Designing a minibinder for spermidine N(1)-acetyltransferase

The target is spermidine N(1)-acetyltransferase from Bacteroidota.

Target sequence: MNLPPYNKFPEIDSETIILREIKDDDIKDVVEISFYDAMPASTVENAKEMQNRINQDYQNGTSIHWGIANKQTNQIMGTLGYYRGFDNGIGELGCVLKPEFYGKGFMTTAMKLAAEFGLNHMGLTKVIAITDKNNNSAIKLFNRVGFVKTADLEENEIEYQFVNKF

Starting binder: MTPEEQAAWDRFLAFLEEKEAKLQALFGPSPASRTPRNRDYFEHGIRRAAFEMYKAFNPAEQELAPGFYYRFREARGIPATGEPGRDMVQ

Folding the sequences together gives this model.
């Protein structure tokens, strides 16, 4: 497998978005969607410390997180990444958009790009995503991206696996 | 700790210990008894329970929750992780 860290942070782009490294100047725009250690950020300083820890996880080879940037404005609209290591070649995607960017296909595009990067560049054997059975928006998103349900888990969670059509 | 802070900790701990017992029954009673996959499921279940308590807390208690969770997870050897929030997607 070809796992993080890389010599250069991998940028991945499409017609509408760029998946890129989150930089210090971006932190003010991601506070409301920042999480680390099961807790959300409450300040710009909290979010900065969380990003520093995420960057350390990347350097330790246990995660890679992208900012989802608008291609025209370079504004961060959300984040996604592999955040739970890569044991047995399995990568779990997690993602979040800021609410003002919902319903425009940005996350659908972003998840396809990240899943394909995981399978094709990183050499993962599986790309999975997990959500609550009542999170209909996430379930519809996973179906649009090309995930299929593979398991019911405990605590009302559902596991989905990305199906690469190559 | 003040009596209010102690009461908040007691509620946090009781909820997480209840969830922990269920997760232990499913995925193994100790870290050594868990496969890598079952360890991942167990640890994720604990993080989810911690965030559930955070959401149930009032604003003053929410300020304490990161310290409560840090205390809990350090005692169990559960590593910190940067989760983008599974249930907050789109």
């Amino acid at each position: 497998m070809n796992l993080p860290p890389y010599n250069k942070f991998p940028e991945i782009d499409s017609e509408t978005i760029i998946l890129r490294e989150i930089k210090d100047d971006d932190i003010k725009d991601v506070v409301e969607i920042s999480f680390y250690d099961a807790m959300p950020a409450s300040t710009v300083e909290n979010a900065k410390e969380m990003q520093n820890r995420i960057n350390q996880d990347y350097q330790n080879g246990t995660s890679i997180h992208w900012g989802i940037a608008n291609k025209q404005t370079n504004q961060i609209m959300g984040t996604l990444g592999y955040y739970r290591g890569f044991d047995n070649g399995i990568g779990e995607l997690g993602c979040v958009l800021k609410p003002e960017f919902y319903g425009k296909g940005f996350m659908t595009t972003a998840m396809k790009l990240a899943a394909e990067f995981g399978l094709n560049h990183m050499g993962l054997t599986k790309v999975i995503a997990i959500t609550d059975k009542n999170n209909n928006s996430a379930i519809k998103l996973f179906n649009r991206v090309g995930f299929v349900k593979t398991a019911d888990l405990e605590e009302n969670e559902i596991e989905y696996q990305f199906v690469n059509k190559f | 700790m003040t009596p209010e802070e102690q009461a908040a900790w007691d509620r946090f701990l009781a909820f997480l210990e209840e969830k922990e017992a269920k997760l232990q029954a499913l995925f193994g009673p100790s870290p050594a008894s868990r496969t890598p996959r079952n360890r991942d499921y167990f640890e994720h279940g604990i993080r989810r329970a911690a965030f559930e308590m955070y959401k149930a807390f009032n604003p003053a208690e929410q300020e304490l929750a990161p310290g409560f969770y840090y205390r809990f997870r350090e005692a169990r050897g559960i590593p910190a992780t940067g989760e983008p929030g599974r249930d907050m997607v789109q």

Every structure and binding effect described here is computed, not measured.

1. Q: Do the binder changes G82->P, P84->A and R86->L improve the modelled fit with the target? A: No, predicted binding is far worse. In the starting binder's loop, P84 rests against target Y83 and G94, while R86 forms salt bridges with target E92 and E157. Leucine cannot pair with those acids, which may contribute, but the variant has no reliable bound structure to inspect.

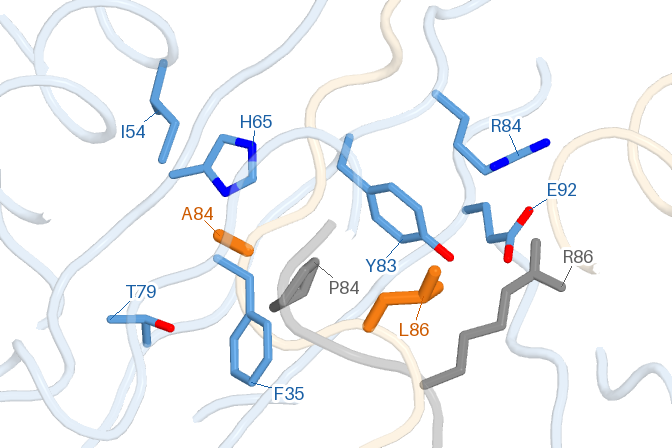
P84->A and R86->L near target Y83, R84 and E92, with old side chains gray, new ones orange and target residues blue. Each close-up shows one of several predicted models, with close polar atoms joined by dashes; the description keeps to bonds found in a majority of the models.

2. Q: Is the variant with R47->V, T81->Y and G82->W predicted to enhance binding? A: No, it sharply reduces predicted binding. Binder R47 originally meets target A38, T81 hydrogen-bonds to target D37 and Y83, and G82 grazes target F35 and Y36. The variant cannot be placed with confidence; perhaps two large rings crowd this stretch of loop.

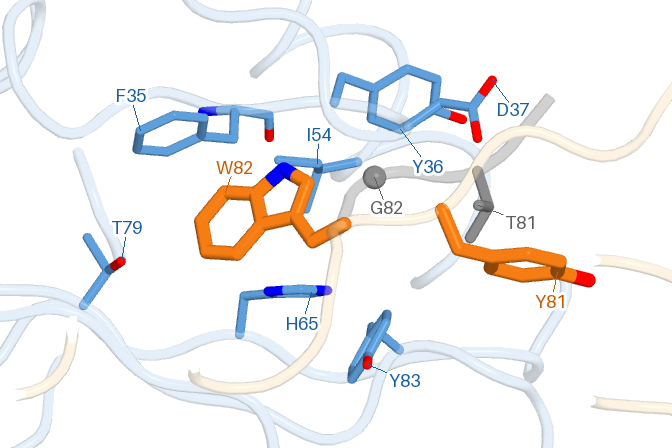
G82->W and T81->Y beside target F35, Y36, D37 and Y83.

3. Q: Where does the variant with R86->F, V89->R and Q90->R land relative to the working design? A: Below it in predicted binding. Binder F86 only brushes target C95, while R89 takes over the salt bridges to target E92 and E157. Binder position 90 trades target Y102 and R144 for F35. The acidic pair seems to attract an arginine even from another position, possibly at the cost of rearranging the loop.

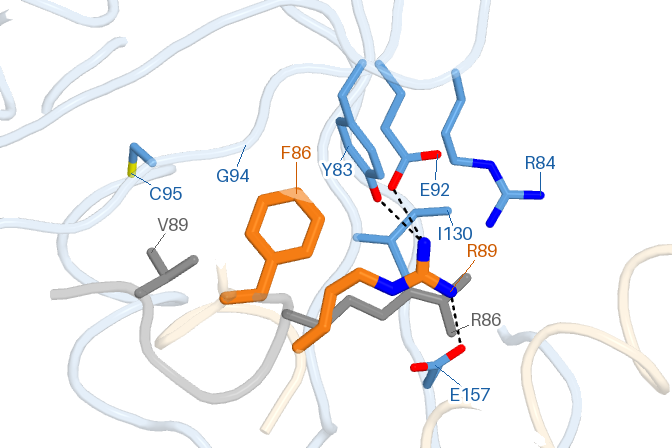
V89->R and R86->F near target E92, C95 and E157, with the old binder overlaid on the new pose.

4. Q: Weaker or stronger: the binder with L26->F, E83->K and R86->Y? A: Much weaker, by prediction. Binder L26 on helix 1 originally touches target E154, and loop residue E83 touches target Y83. No dependable complex emerges. Losing the binder's R86 salt bridges is again a suspect, alongside the charge reversal at 83.

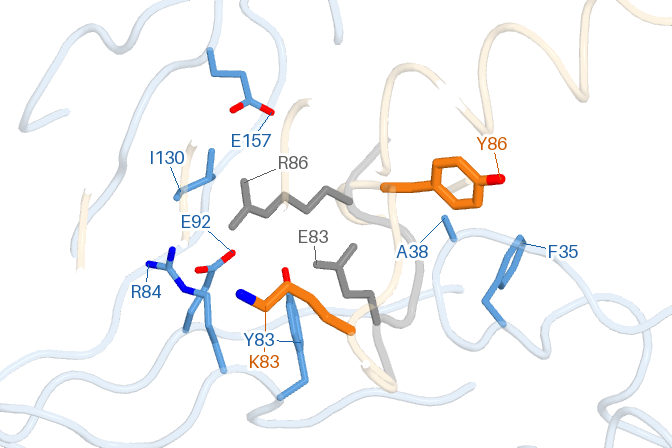
E83->K and R86->Y near target Y83, E92 and E157.

5. Q: Could you tell me whether L26->V, Y41->H and R73->F improve affinity? A: No, predicted affinity drops steeply. In the working design, Y41 on helix 2 contacts target L153 and hydrogen-bonds to E159, while R73 on helix 3 pairs with target D37. Phenylalanine cannot keep that salt bridge, though with the variant's placement uncertain, no single change can be blamed.

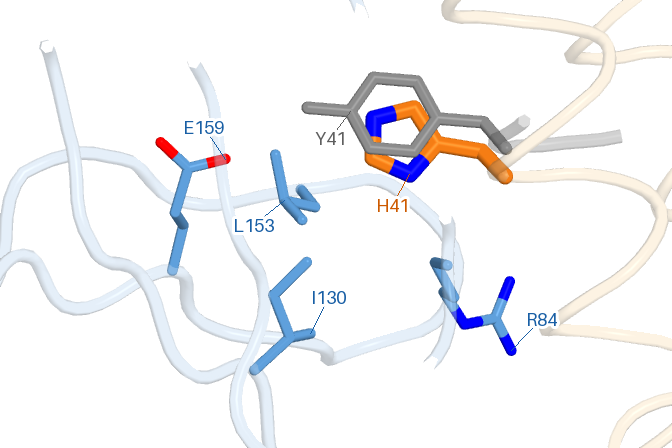
Y41->H near target L153 and E159.

6. Q: How do L26->R and R47->S affect the bound state? A: The modelled complex is greatly destabilised. Arginine at binder position 26 might suit nearby target E154, and serine at 47 removes a positive charge close to target R84. Yet no convincing arrangement appears, and the old contacts do not explain why.

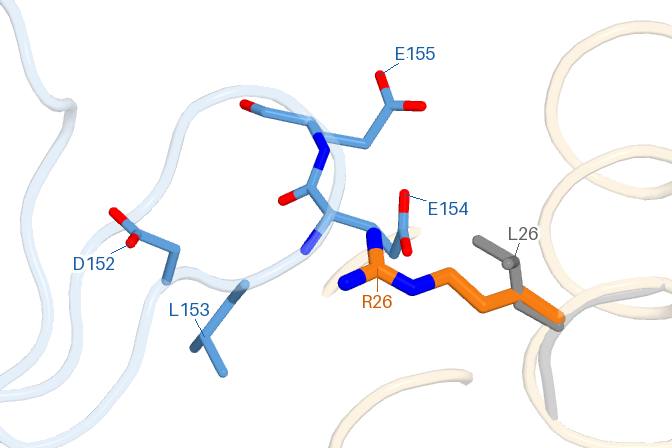
L26->R near target E154 and E155, with the variant overlaid on the earlier pose.

7. Q: Do R48->H and R86->V improve complementarity at the interface? A: No, computed binding worsens greatly. Binder R48 on helix 2 pairs with target D132 and E157, and binder R86 with target E92 and E157. The new contacts are uncertain, but removing both arginines probably leaves this acidic patch without partners.

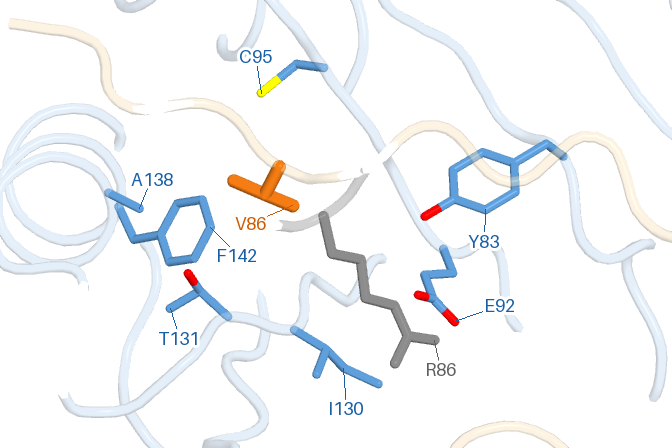
R86->V near target E92, C95 and I130.

8. Q: Does the variant with K19->N, P36->N and R86->M enhance binding? A: No, predicted binding falls a long way. Binder K19 originally pairs with target E155, while binder P36 has no lasting contact. The variant settles into no trustworthy position. Methionine is long but uncharged, so two lost positive charges are a plausible cause.

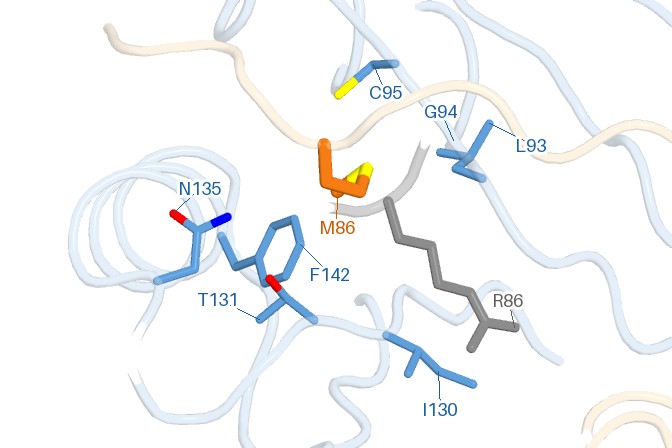
R86->M near target C95, I130 and T131.

9. Q: Where do R47->A and M88->F put the binder relative to the working design? A: Far below it, in the prediction. Binder R47 lies against target A38, and binder M88 against target F35. A rigid ring may fit less well than flexible methionine, but there is no reliable complex to check. The starting binder remains the working design.

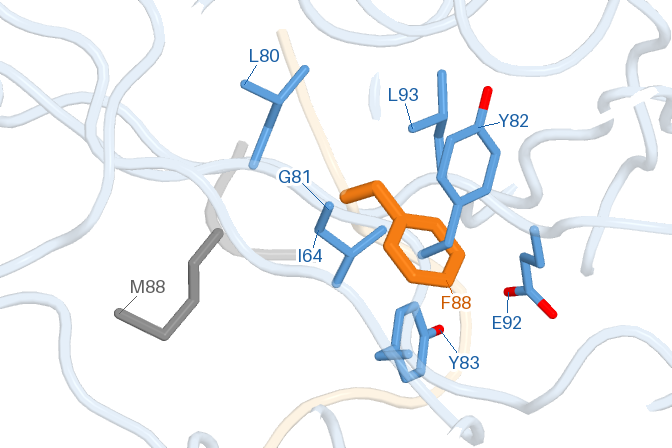
M88->F near target Y82, Y83 and E92, with the variant overlaid on the earlier pose.

10. Q: Weaker or stronger: the binder with L26->R, R47->S and Y69->Q? A: Stronger, as modelled, and all three changes carry forward. Binder R26 forms salt bridges with target E154 and E155, while S47 and Q69 both hydrogen-bond to the backbone of target D37. Only Y69->Q separates this from variant 6, so it makes the difference in this background. A slimmer polar group may suit that backbone better than the ring that covered target D37, A38 and M39.

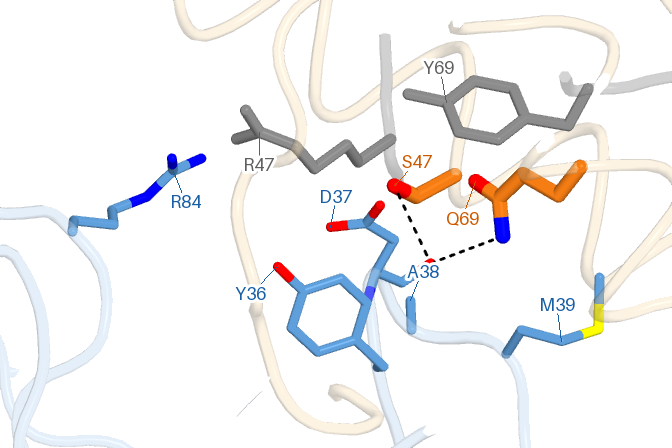
Y69->Q and R47->S around target D37, A38 and M39.

11. Q: Can you say whether E83->D and V89->L improve affinity? A: Yes, predicted affinity improves, and both join the working design. Binder D83 keeps the backbone hydrogen bonds to target D37 and A38 but sheds glutamate's packing. Binder L89 only skims target N135, whereas valine sat against target C95 and A138. These contacts do not explain the gain.

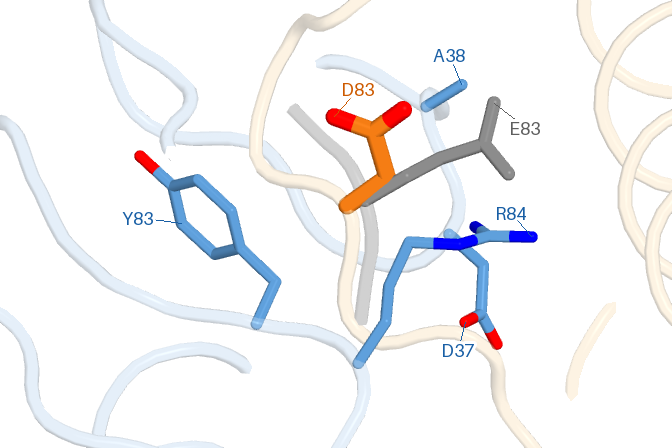
E83->D beside target D37, A38 and Y83.

12. Q: What is the impact of Y70->R and D83->E on the bound state? A: It is predicted to be strongly destabilised. Binder Y70 on helix 3 lies against target E49 and R53; arginine instead brings a like charge near R53. The binder shifts, losing contacts with target S42 and T43. Binder E83 keeps its backbone bonds and was tolerated earlier, so repulsion at 70 is the likelier cause. Neither change is kept.

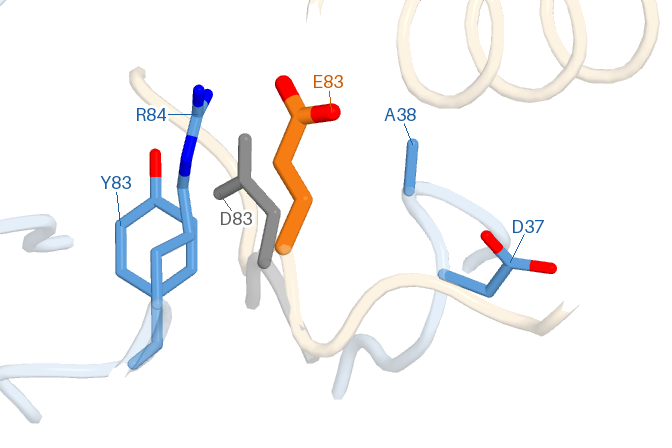
D83->E beside target D37, A38 and Y83.

13. Q: Do F27->Y, Y41->R and E63->D improve the fit with the target? A: Yes, predicted binding improves greatly, making this the working design. Binder F27 hardly reached target E154, but tyrosine's hydroxyl allows a hydrogen bond to it. Binder R41 retains a bond to the backbone of target E154 and adds a salt bridge to E157, while binder D63 preserves contacts with target T43 and N46. Better pairing with the acids probably helps, though no change is isolated.

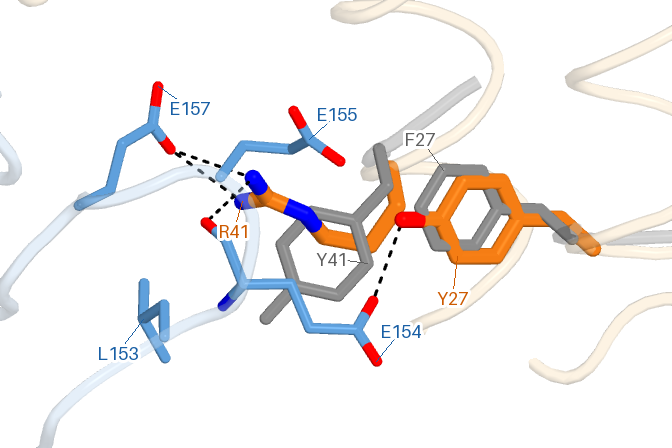
Y41->R and F27->Y near target E154 and E157.

14. Q: Does the variant with T81->S, P84->A and Q90->R enhance binding? A: No, it cuts predicted binding severely and is set aside. Binder S81 keeps its bonds to target D37, but A84 loses most of proline's contact with target F35, Y83, G94 and V96. Binder R90 gives up glutamine's backbone pairing with target C95 and its contact with Y102. Either loss could loosen the loop.

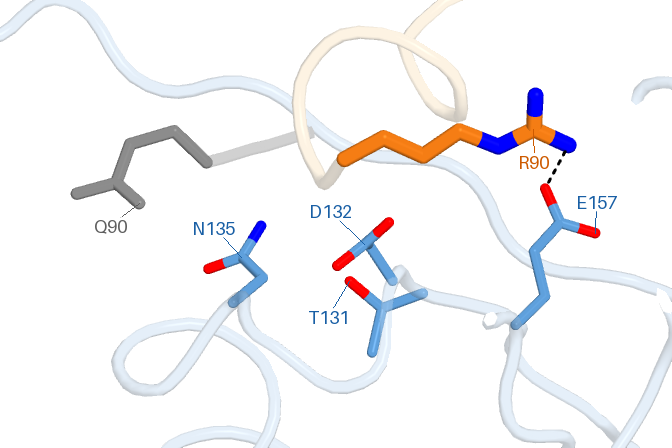
Q90->R near target D132 and N135, with the old binder overlaid on the new pose.

15. Q: Where does the variant with D63->Y, Y70->F and Q90->H land? A: About on par in predicted binding, so the working design stays. Binder Y63 keeps the contacts with target T43 and N46. Binder F70 still meets target Y36, E49 and R53, suggesting that the ring matters more than its hydroxyl. Binder H90 stays beside target C95 and Y102.

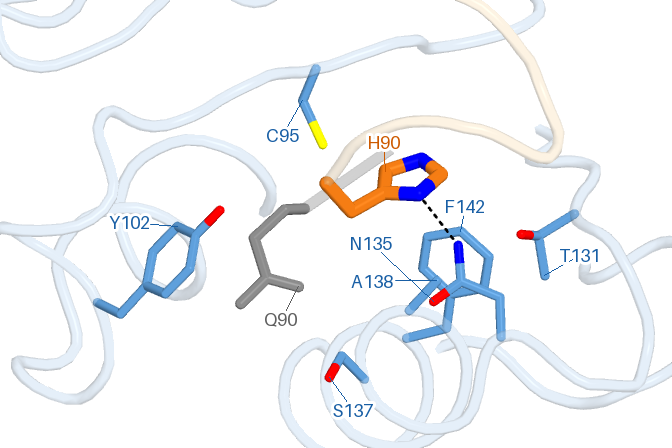
Q90->H near target C95 and Y102.

The best design overall is variant 13, predicted to bind far better than the start. It carries L26->R, F27->Y, Y41->R, R47->S, E63->D, Y69->Q, E83->D and V89->L.

Final sequence: MTPEEQAAWDRFLAFLEEKEAKLQARYGPSPASRTPRNRDRFEHGISRAAFEMYKAFNPAEQDLAPGFQYRFREARGIPATGDPGRDMLQ

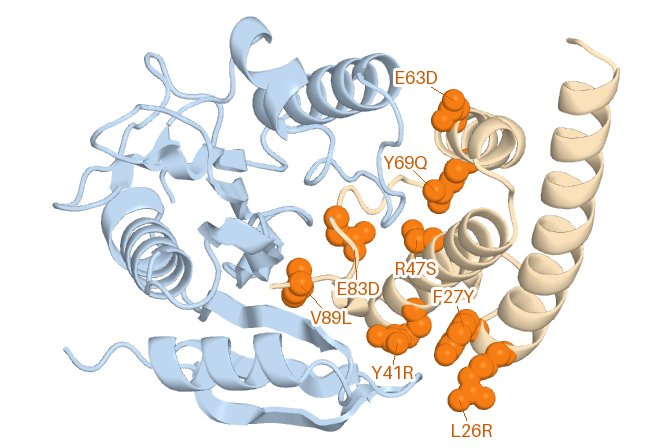
The final complex, with the target pale blue, the binder pale orange and side chains that differ from the start as orange spheres.

What does this target want from a binder? The predictions favor positive charges and hydrogen-bond donors facing its acids: binder R26, Y27 and R37 at target E154, binder R41 and R48 at target E157, and binder R86 between target E92 and E157. Around target D37, they favor neutral polar groups at binder positions 47 and 69 together, with R73 supplying a salt bridge. They also favor an aromatic ring at binder 70, proline at 84 and a residue at 90 that stays by target C95 and Y102. Binder position 63 appears permissive.

The cautions are inferences from combined changes: avoid removing the binder's R86, crowding its loop at 81 and 82, or placing a positive charge beside target R53.